The target is the DUF3263 domain-containing protein from Nocardiaceae.

Target sequence: MNATQKMIIDFEARHFTHRGDKEAAIAETFDMTPTRYYALLADALDEQSVLAYSPVLVNRLRRIRDRRVQARALRRAG

Starting antibody Fv, with VH and VL each numbered sequentially: VH: EVQLVESGGGLVQPGGSLRLSCAASGFTSITKPMNWVRQAPGKGLEWVSWIMWYLKTIYYADSVKGRFTISRDNAKNSLSLQMNSLRDEDTAVYYCARIVFRDIYLLMNVWGQGTTVTVSS VL: DIQMTQSPSSVSASVGDRVTITCRASQGIDDYLAWYQQKPGKAPKFLIYAGHHLASGVPSRFSGSGSGTDFTLTISSLQPEDFATYYCLQLEPPGQTFGGGTKVEIK

Predicted structure:
Amino acid sequence: MNATQKMIIDFEARHFTHRGDKEAAIAETFDMTPTRYYALLADALDEQSVLAYSPVLVNRLRRIRDRRVQARALRRAG
Amino acid sequence: EVQLVESGGGLVQPGGSLRLSCAASGFTSITKPMNWVRQAPGKGLEWVSWIMWYLKTIYYADSVKGRFTISRDNAKNSLSLQMNSLRDEDTAVYYCARIVFRDIYLLMNVWGQGTTVTVSS
Amino acid sequence: DIQMTQSPSSVSASVGDRVTITCRASQGIDDYLAWYQQKPGKAPKFLIYAGHHLASGVPSRFSGSGSGTDFTLTISSLQPEDFATYYCLQLEPPGQTFGGGTKVEIK
Repeated sequence: MNATQKMIIDFEARHFTHRGDKEAAIAETFDMTPTRYYALLADALDEQSVLAYSPVLVNRLRRIRDRRVQARALRRAG
Repeated sequence: EVQLVESGGGLVQPGGSLRLSCAASGFTSITKPMNWVRQAPGKGLEWVSWIMWYLKTIYYADSVKGRFTISRDNAKNSLSLQMNSLRDEDTAVYYCARIVFRDIYLLMNVWGQGTTVTVSS
Repeated sequence: DIQMTQSPSSVSASVGDRVTITCRASQGIDDYLAWYQQKPGKAPKFLIYAGHHLASGVPSRFSGSGSGTDFTLTISSLQPEDFATYYCLQLEPPGQTFGGGTKVEIK
């Protein structure tokens, strides 16, 4: 697990206030596009060291990702 | 313009205490990892402590653990280093630095000019 | 605990010379290695990240290479403004480790 992965996982644990959206906070915090941020998050979720760092959160995020993959597959099949 | 300005250095006796401050301008400091790095006279750079955003994760060099405490003051947009039980080997210029992301890598892109701490009888 | 061994500790060189500085990590650090330049009385300046990527505004005469444990900074043709001390840095949790520095002096 690298430092950026750790910081992304810590960021996913935070609750966002009403004053801004997550994408603006990503740009300010990580100096990157939301597209790049979510690509790095997706890669981090498959790392065993990241799972070991934050098991409850990572398992929750994996379930959200898997539900999105399943929903896309059902739309293509229908 | 992004700037960091350290203050609070001075002369102190062994066993004494000092509190360093780092005032940030041009960015919101709580959104960035922030760093203290020191340099003893005629010596190289030595990492002291870093704080991730939102105070969730803090790290210290072994040489300062239990004696130094890093903290933030969001109202003042500043970083602090409380230094207790000071020793002769803590004599150095103390820099604060902002850490930013370049993809998966971290780098210190802005440094202050430093504040000098002298620990001497 | 990662140790960074930087060599040489100093080098005397003339304008136009090729200068090579090495840094060795005590264990593998992939490419999580940066280089910093420091002039007397000034704070360090960021130079290279990921072992080889130049920071914005850094001249192309600077190059970095290496991964794993062995890293190299090269100045292909030394210029007057390049006389400084250079540091490698490993920047990964839980800590950070600087090399001991290499002072590049005018011959």

All structures and binding outcomes here come from computation, and none has been measured.

## Variant 1: VH 54 and 103

What happens with VH Tyr54 to Arg and VH Asp103 to Leu? The tyrosine rests against target Arg14, and the aspartate forms a salt bridge with target Arg36.

Prediction: The variant scores far below the starting design, which remains the template for further edits. No reliable pose emerges, but removing a salt bridge and placing a positive charge near target Arg14 could both hurt.

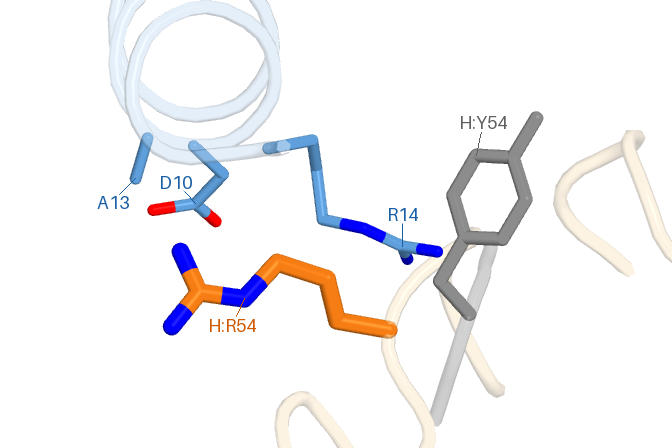
VH Tyr54 to Arg, overlaid on the earlier pose near target Asp10, Ala13 and Arg14, with the old side chain gray, the new one orange and target residues blue. Here and below, any dashes link polar atoms that lie close in one sampled model; the text follows the consensus of the predictions, so the two can differ.

## Variant 2: VH 33

VH Pro33, in CDR-H1, lies against target Met7. What does VH Pro33 to Ala do?

Prediction: The edit is predicted to weaken binding and is dropped. The new contacts are uncertain. Proline's ring may supply both nonpolar surface and a backbone restraint that alanine lacks.

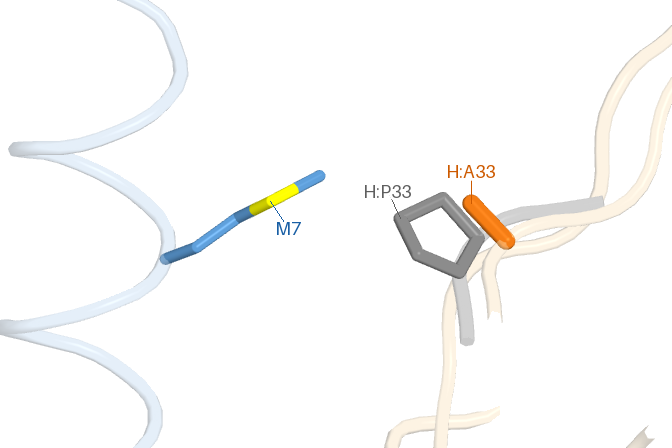
VH Pro33 to Ala beside target Met7.

## Variant 3: VH 33 and VL 52

What if VH Pro33 to Ala, next to target Met7, comes with VL His52 to Ser? The histidine, in CDR-L2, has no consistent contact with the target.

Prediction: This pair ranks lower than the template and is not kept. Its pose is unresolved, though losing the proline could be explanation enough.

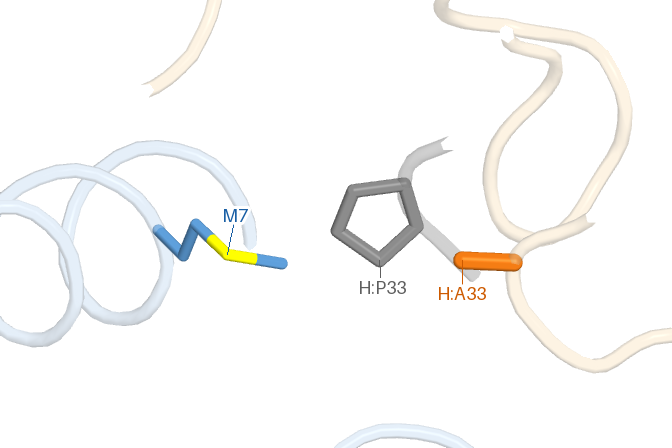
VH Pro33 to Ala, shown with target Met7.

## Variant 4: VH 105 and VL 32

VH Tyr105 grazes target Thr4, while VL Tyr32 leans on target Asn2 and hydrogen-bonds to it. How do VH Tyr105 to Leu and VL Tyr32 to Trp fare?

Prediction: A large predicted loss leaves the template unchanged. There is no dependable pose. Tryptophan is bulkier and lacks tyrosine's hydroxyl, so it may disrupt the bond to target Asn2, but the leucine could also contribute.

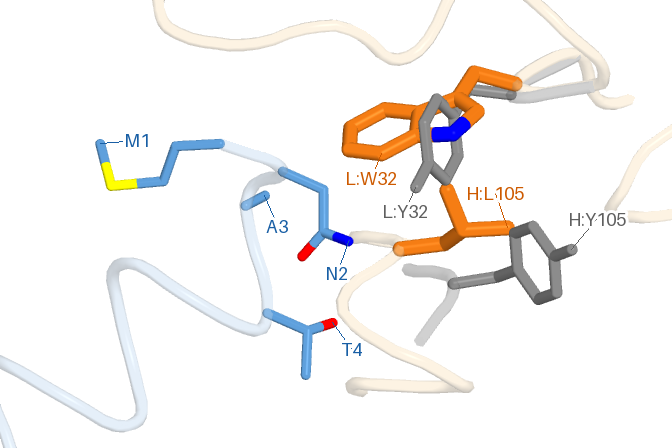
VL Tyr32 to Trp and VH Tyr105 to Leu, overlaid on the earlier pose near target Met1, Asn2, Ala3 and Thr4.

## Variant 5: VH 57

VH Thr57, in CDR-H2, only just reaches target Lys6 and Asp10. What follows from VH Thr57 to Lys?

Prediction: The edit is expected to enhance affinity, and this variant becomes the template. The lysine lies against target Asp10, where its length and positive charge probably suit the acidic side chain.

Other contacts shift too. VH Lys32 gains packing and a backbone hydrogen bond with target Glu28, and VH Pro33 trades target Met7 for Thr29. VH Tyr54 loses its packing against target Arg14, and VH Tyr59 its hydrogen bond to target Lys6.

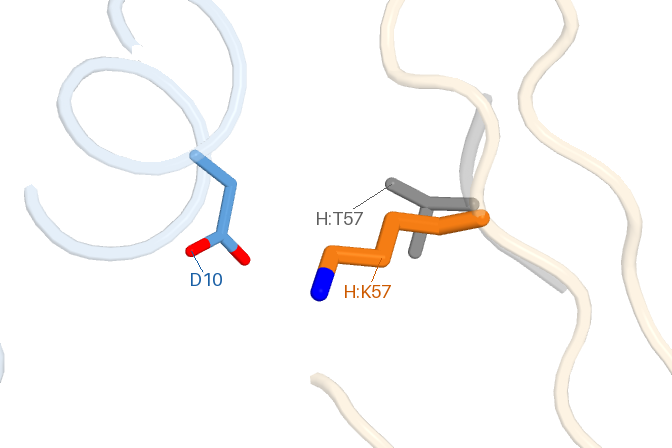
VH Thr57 to Lys near target Asp10, with the old binder overlaid on the new pose.

## Variant 6: VH 101 and VL 92

What comes of VH Phe101 to Leu with VL Glu92 to Tyr? The phenylalanine, in CDR-H3, nestles among target Thr4, Met7, Thr29 and Phe30, its backbone hydrogen-bonded to target Asp31. The glutamate touches target Ala3 and forms a salt bridge with target Lys6.

Prediction: The pair ranks far lower than the template and is discarded. The binder cannot be placed with confidence. Leucine may underfill the ring's space, although this variant cannot separate the two edits.

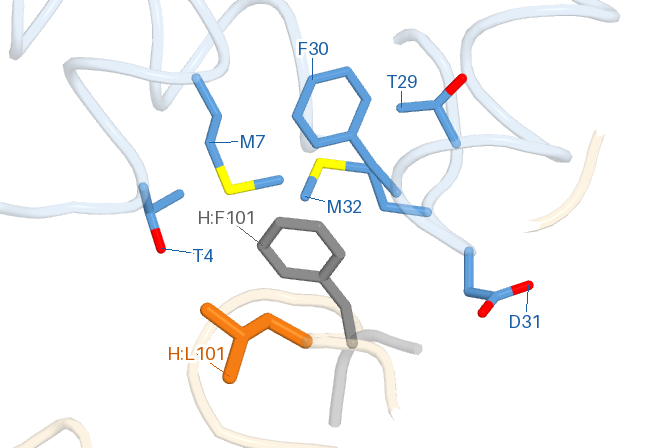
VH Phe101 to Leu among target Thr4, Met7, Thr29, Phe30 and Asp31.

## Variant 7: VH 31 and 54

In the template, VH Thr31 touches and hydrogen-bonds to target Glu28, and VH Tyr54 now sits against target Phe11, Phe16, Ala25 and Glu28. What do VH Thr31 to Ser and VH Tyr54 to Arg do?

Prediction: They are expected to reduce affinity sharply, so neither is kept. No clear pose is available, but arginine plausibly suits this largely nonpolar patch less well than an aromatic ring. Serine also gives up a methyl group.

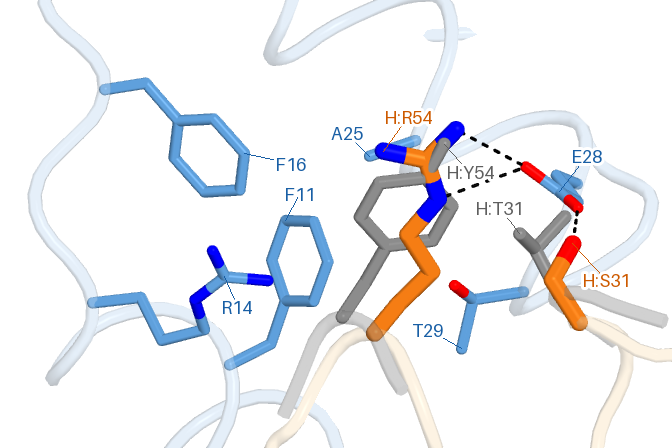
VH Tyr54 to Arg and VH Thr31 to Ser near target Phe11, Phe16, Ala25 and Glu28.

## Variant 8: VH 100 and 101

How does VH Val100 to Ser combine with VH Phe101 to Leu? The valine brushes target Asp31, while the phenylalanine contacts target Thr4, Met7, Thr29, Phe30 and Asp31.

Prediction: The result is a large predicted loss, and the template stands. The new contacts are unknown, but suspicion falls on the leucine shared with variant 6.

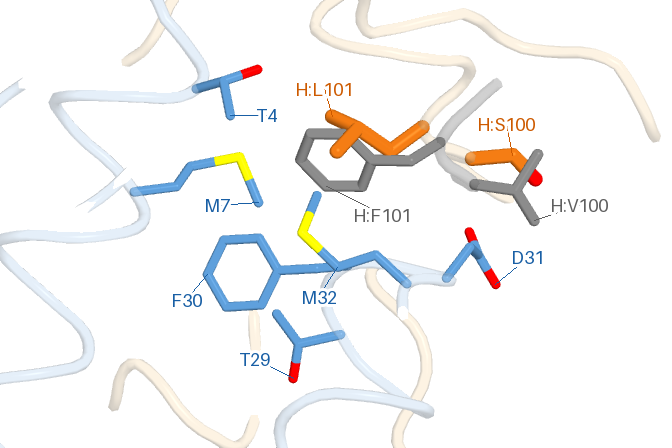
VH Phe101 to Leu and VH Val100 to Ser near target Thr4, Met7, Thr29, Phe30 and Asp31.

## Variant 9: VH 101

What does VH Phe101 to Leu do alone, replacing the ring between target Thr4, Met7, Thr29 and Phe30?

Prediction: It is predicted to weaken binding greatly and is rejected. With no trustworthy pose, the likely reason is that this site needs a broad, flat ring, which a smaller branched side chain cannot mimic. This edit could by itself account for variants 6 and 8.

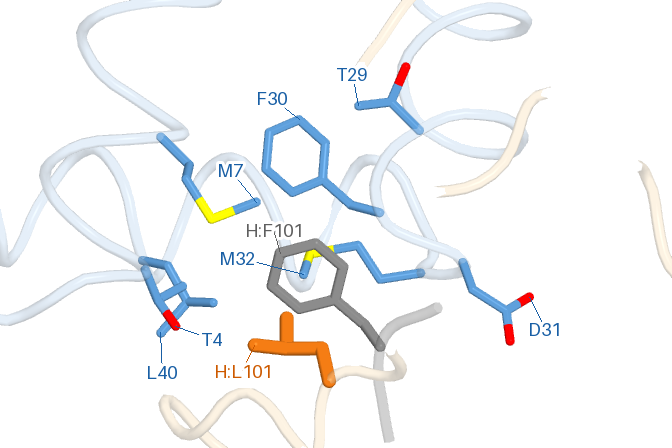
VH Phe101 to Leu with target Thr4, Met7, Thr29, Phe30 and Leu40.

## Variant 10: VH 54 and 104

VH Tyr54 meets target Phe11, Phe16, Ala25 and Glu28. VH Ile104, in CDR-H3, touches target Leu40 and makes a backbone hydrogen bond to target Thr4. What about VH Tyr54 to Arg with VH Ile104 to Glu?

Prediction: The variant scores far below the template and is set aside. Its binding geometry is uncertain. Both edits put a charge beside nonpolar target residues, so either may be costly.

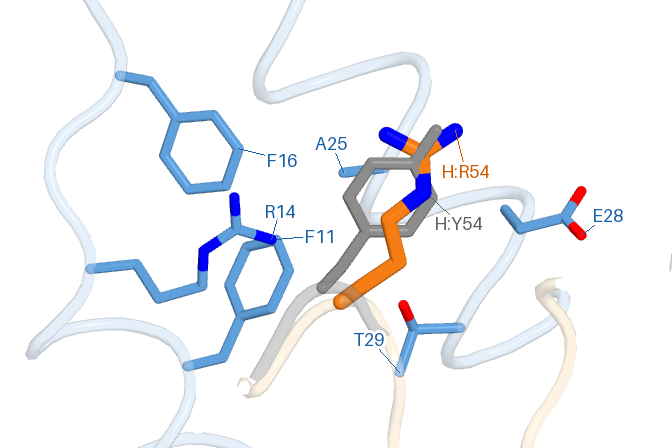
VH Tyr54 to Arg near target Phe11, Arg14, Phe16, Ala25 and Glu28.

## Variant 11: VL 92 and 93

In CDR-L3, VL Glu92 touches target Ala3 and pairs with the charge of target Lys6. VL Pro93 contacts target Ala3 and Met7, with a backbone hydrogen bond to target Lys6. How do VL Glu92 to Tyr and VL Pro93 to Ser fare?

Prediction: Together they are predicted to strengthen binding, and both enter the template. The tyrosine only skims target Met1 and Ala3, and the serine makes no lasting contact. These contacts do not explain the gain, and neither edit can be credited alone.

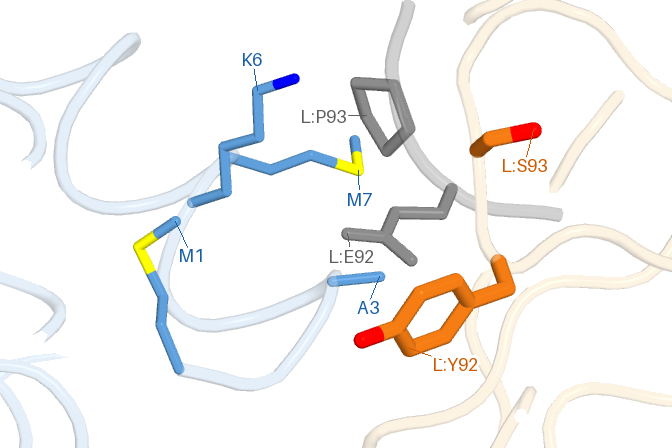
VL Glu92 to Tyr and VL Pro93 to Ser near target Met1, Ala3, Lys6 and Met7.

## Variant 12: VH 104

VH Ile104 now rests against both target Thr4 and Leu40, keeping its backbone hydrogen bond to the threonine. What does VH Ile104 to Glu do alone?

Prediction: It ranks lower, and the template is unchanged. Glutamate keeps the backbone bond and the target Leu40 contact, and forms a salt bridge with target Arg36. However, packing against target Thr4 disappears, and VH Asp103 loses its own bridge to that arginine. The new charge pair probably just replaces the old one.

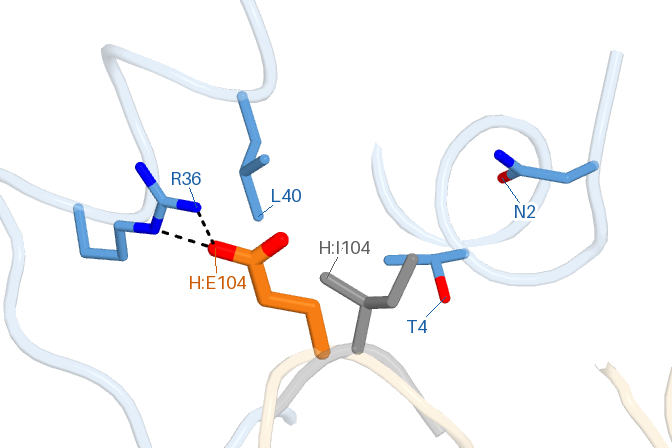
VH Ile104 to Glu with target Asn2, Thr4, Arg36 and Leu40.

## Variant 13: VH 104

What about VH Ile104 to Thr, which puts a smaller, polar side chain where isoleucine meets target Thr4 and Leu40?

Prediction: This edit is expected to reduce affinity and is not adopted. The backbone bond and target Leu40 contact survive, but packing against target Thr4 is lost, as is the bridge from VH Asp103 to target Arg36. Threonine may offer too little nonpolar surface.

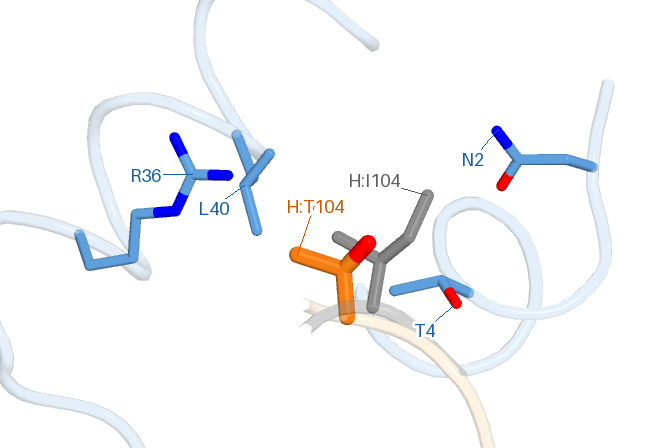
VH Ile104 to Thr with target Asn2, Thr4, Arg36 and Leu40.

## Variant 14: VH 104

How does VH Ile104 to His fare, with a polar ring replacing the side chain against target Thr4 and Leu40?

Prediction: It scores below the template and is dropped. Histidine retains only the backbone bond to target Thr4, and VH Asp103 again loses target Arg36. All three single edits here give up that bridge and some packing, suggesting a shared cause.

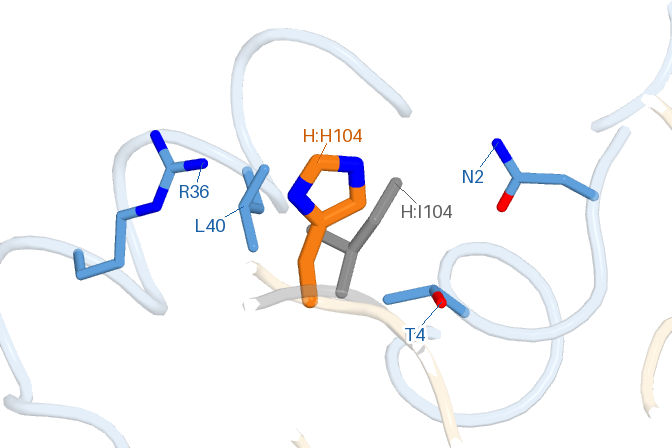
VH Ile104 to His with target Asn2, Thr4, Arg36 and Leu40.

## Variant 15: VH 54 and 100

What follows from VH Tyr54 to Arg with VH Val100 to Ser? The tyrosine contacts target Phe11, Phe16, Ala25 and Glu28, and its backbone hydrogen-bonds to target Arg14. The valine lightly touches target Asp31.

Prediction: This is a predicted loss, so the template stays. Arginine keeps the backbone bond and the target Ala25 contact and forms a salt bridge with target Glu28, but leaves both phenylalanines. Serine still grazes target Asp31.

Elsewhere, VH Trp50 gains contact with target Met7, and VH Leu106 with target Ala3, which VL Tyr32 leaves. VH Thr31 and Lys32 lose some contact with target Glu28. The lost aromatic packing may outweigh the new bridge, though the arginine is not tested alone.

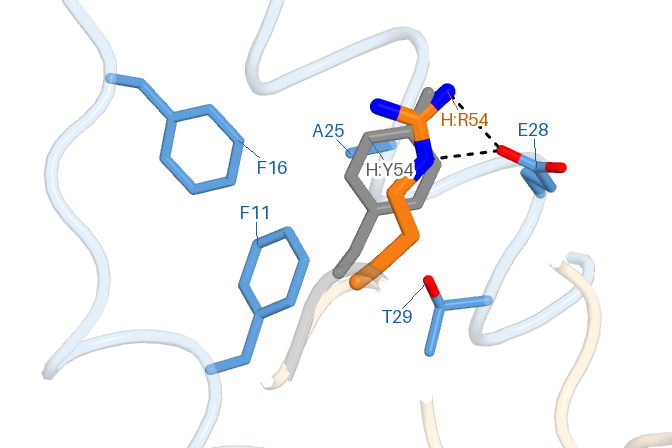
VH Tyr54 to Arg near target Phe11, Phe16, Ala25, Glu28 and Thr29.

## Variant 16: VH 104 and VL 94

What happens when VH Ile104 to Glu accompanies VL Pro94 to Leu? The isoleucine contacts target Thr4 and Leu40, while the proline, in CDR-L3, scarcely reaches target Lys6.

Prediction: The pair ranks higher and becomes the template. Leucine settles against target Ala3 and Lys6. Glutamate keeps the backbone bond to target Thr4, touches target Leu40 and bridges to target Arg36, this time alongside VH Asp103. VL Tyr32 loses its contact with target Ala3 and its hydrogen bond to target Thr4.

Only the leucine distinguishes this from variant 12, so its added packing probably drives the gain. Whether glutamate helps in its company is unknown.

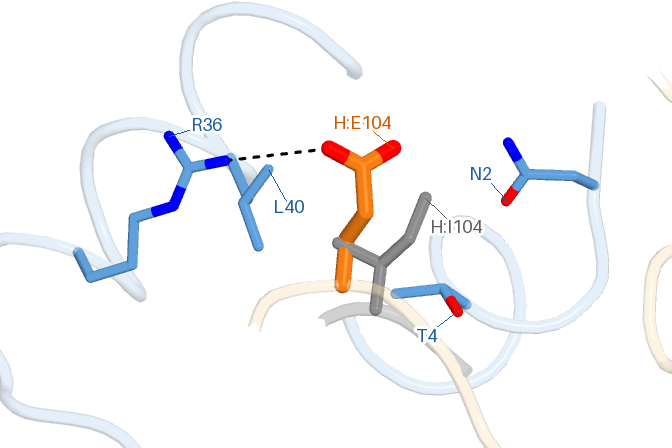
VH Ile104 to Glu beside target Asn2, Thr4, Arg36 and Leu40.

## The resulting design

Variant 16 is the best overall and scores far above the start, with a confidently predicted interface. It carries VH Thr57 to Lys, VH Ile104 to Glu, VL Glu92 to Tyr, VL Pro93 to Ser and VL Pro94 to Leu.

Final sequence: VH: EVQLVESGGGLVQPGGSLRLSCAASGFTSITKPMNWVRQAPGKGLEWVSWIMWYLKKIYYADSVKGRFTISRDNAKNSLSLQMNSLRDEDTAVYYCARIVFRDEYLLMNVWGQGTTVTVSS VL: DIQMTQSPSSVSASVGDRVTITCRASQGIDDYLAWYQQKPGKAPKFLIYAGHHLASGVPSRFSGSGSGTDFTLTISSLQPEDFATYYCLQLYSLGQTFGGGTKVEIK

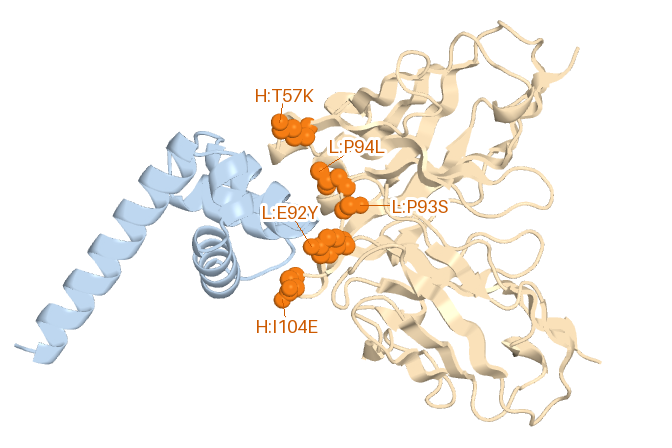
The whole final complex, with the target pale blue, the binder pale orange and side chains that differ from the start as orange spheres.

## What the target wants

The predictions favor aromatic rings at two sites. The clearest is VH Phe101, against target Thr4, Met7, Thr29 and Phe30. The other, supported only by paired edits, is VH Tyr54, against target Phe11 and Phe16.

Around these, they favor complementary charges: VH Lys57 by target Asp10, VH Lys32 by target Asp31, and VH Asp103 by target Arg36. Near the target's N-terminus, the preferred design keeps VL Tyr32 on target Asn2, takes VL Tyr92 and Ser93 together, and sets nonpolar VL Leu94 against target Ala3 and Lys6.

The predictions argue against leucine at VH 101, alanine at VH 33 and probably arginine at VH 54. At VH 104, isoleucine ranks above every polar replacement tried alone, and glutamate appears in a predicted gain only alongside VL Leu94.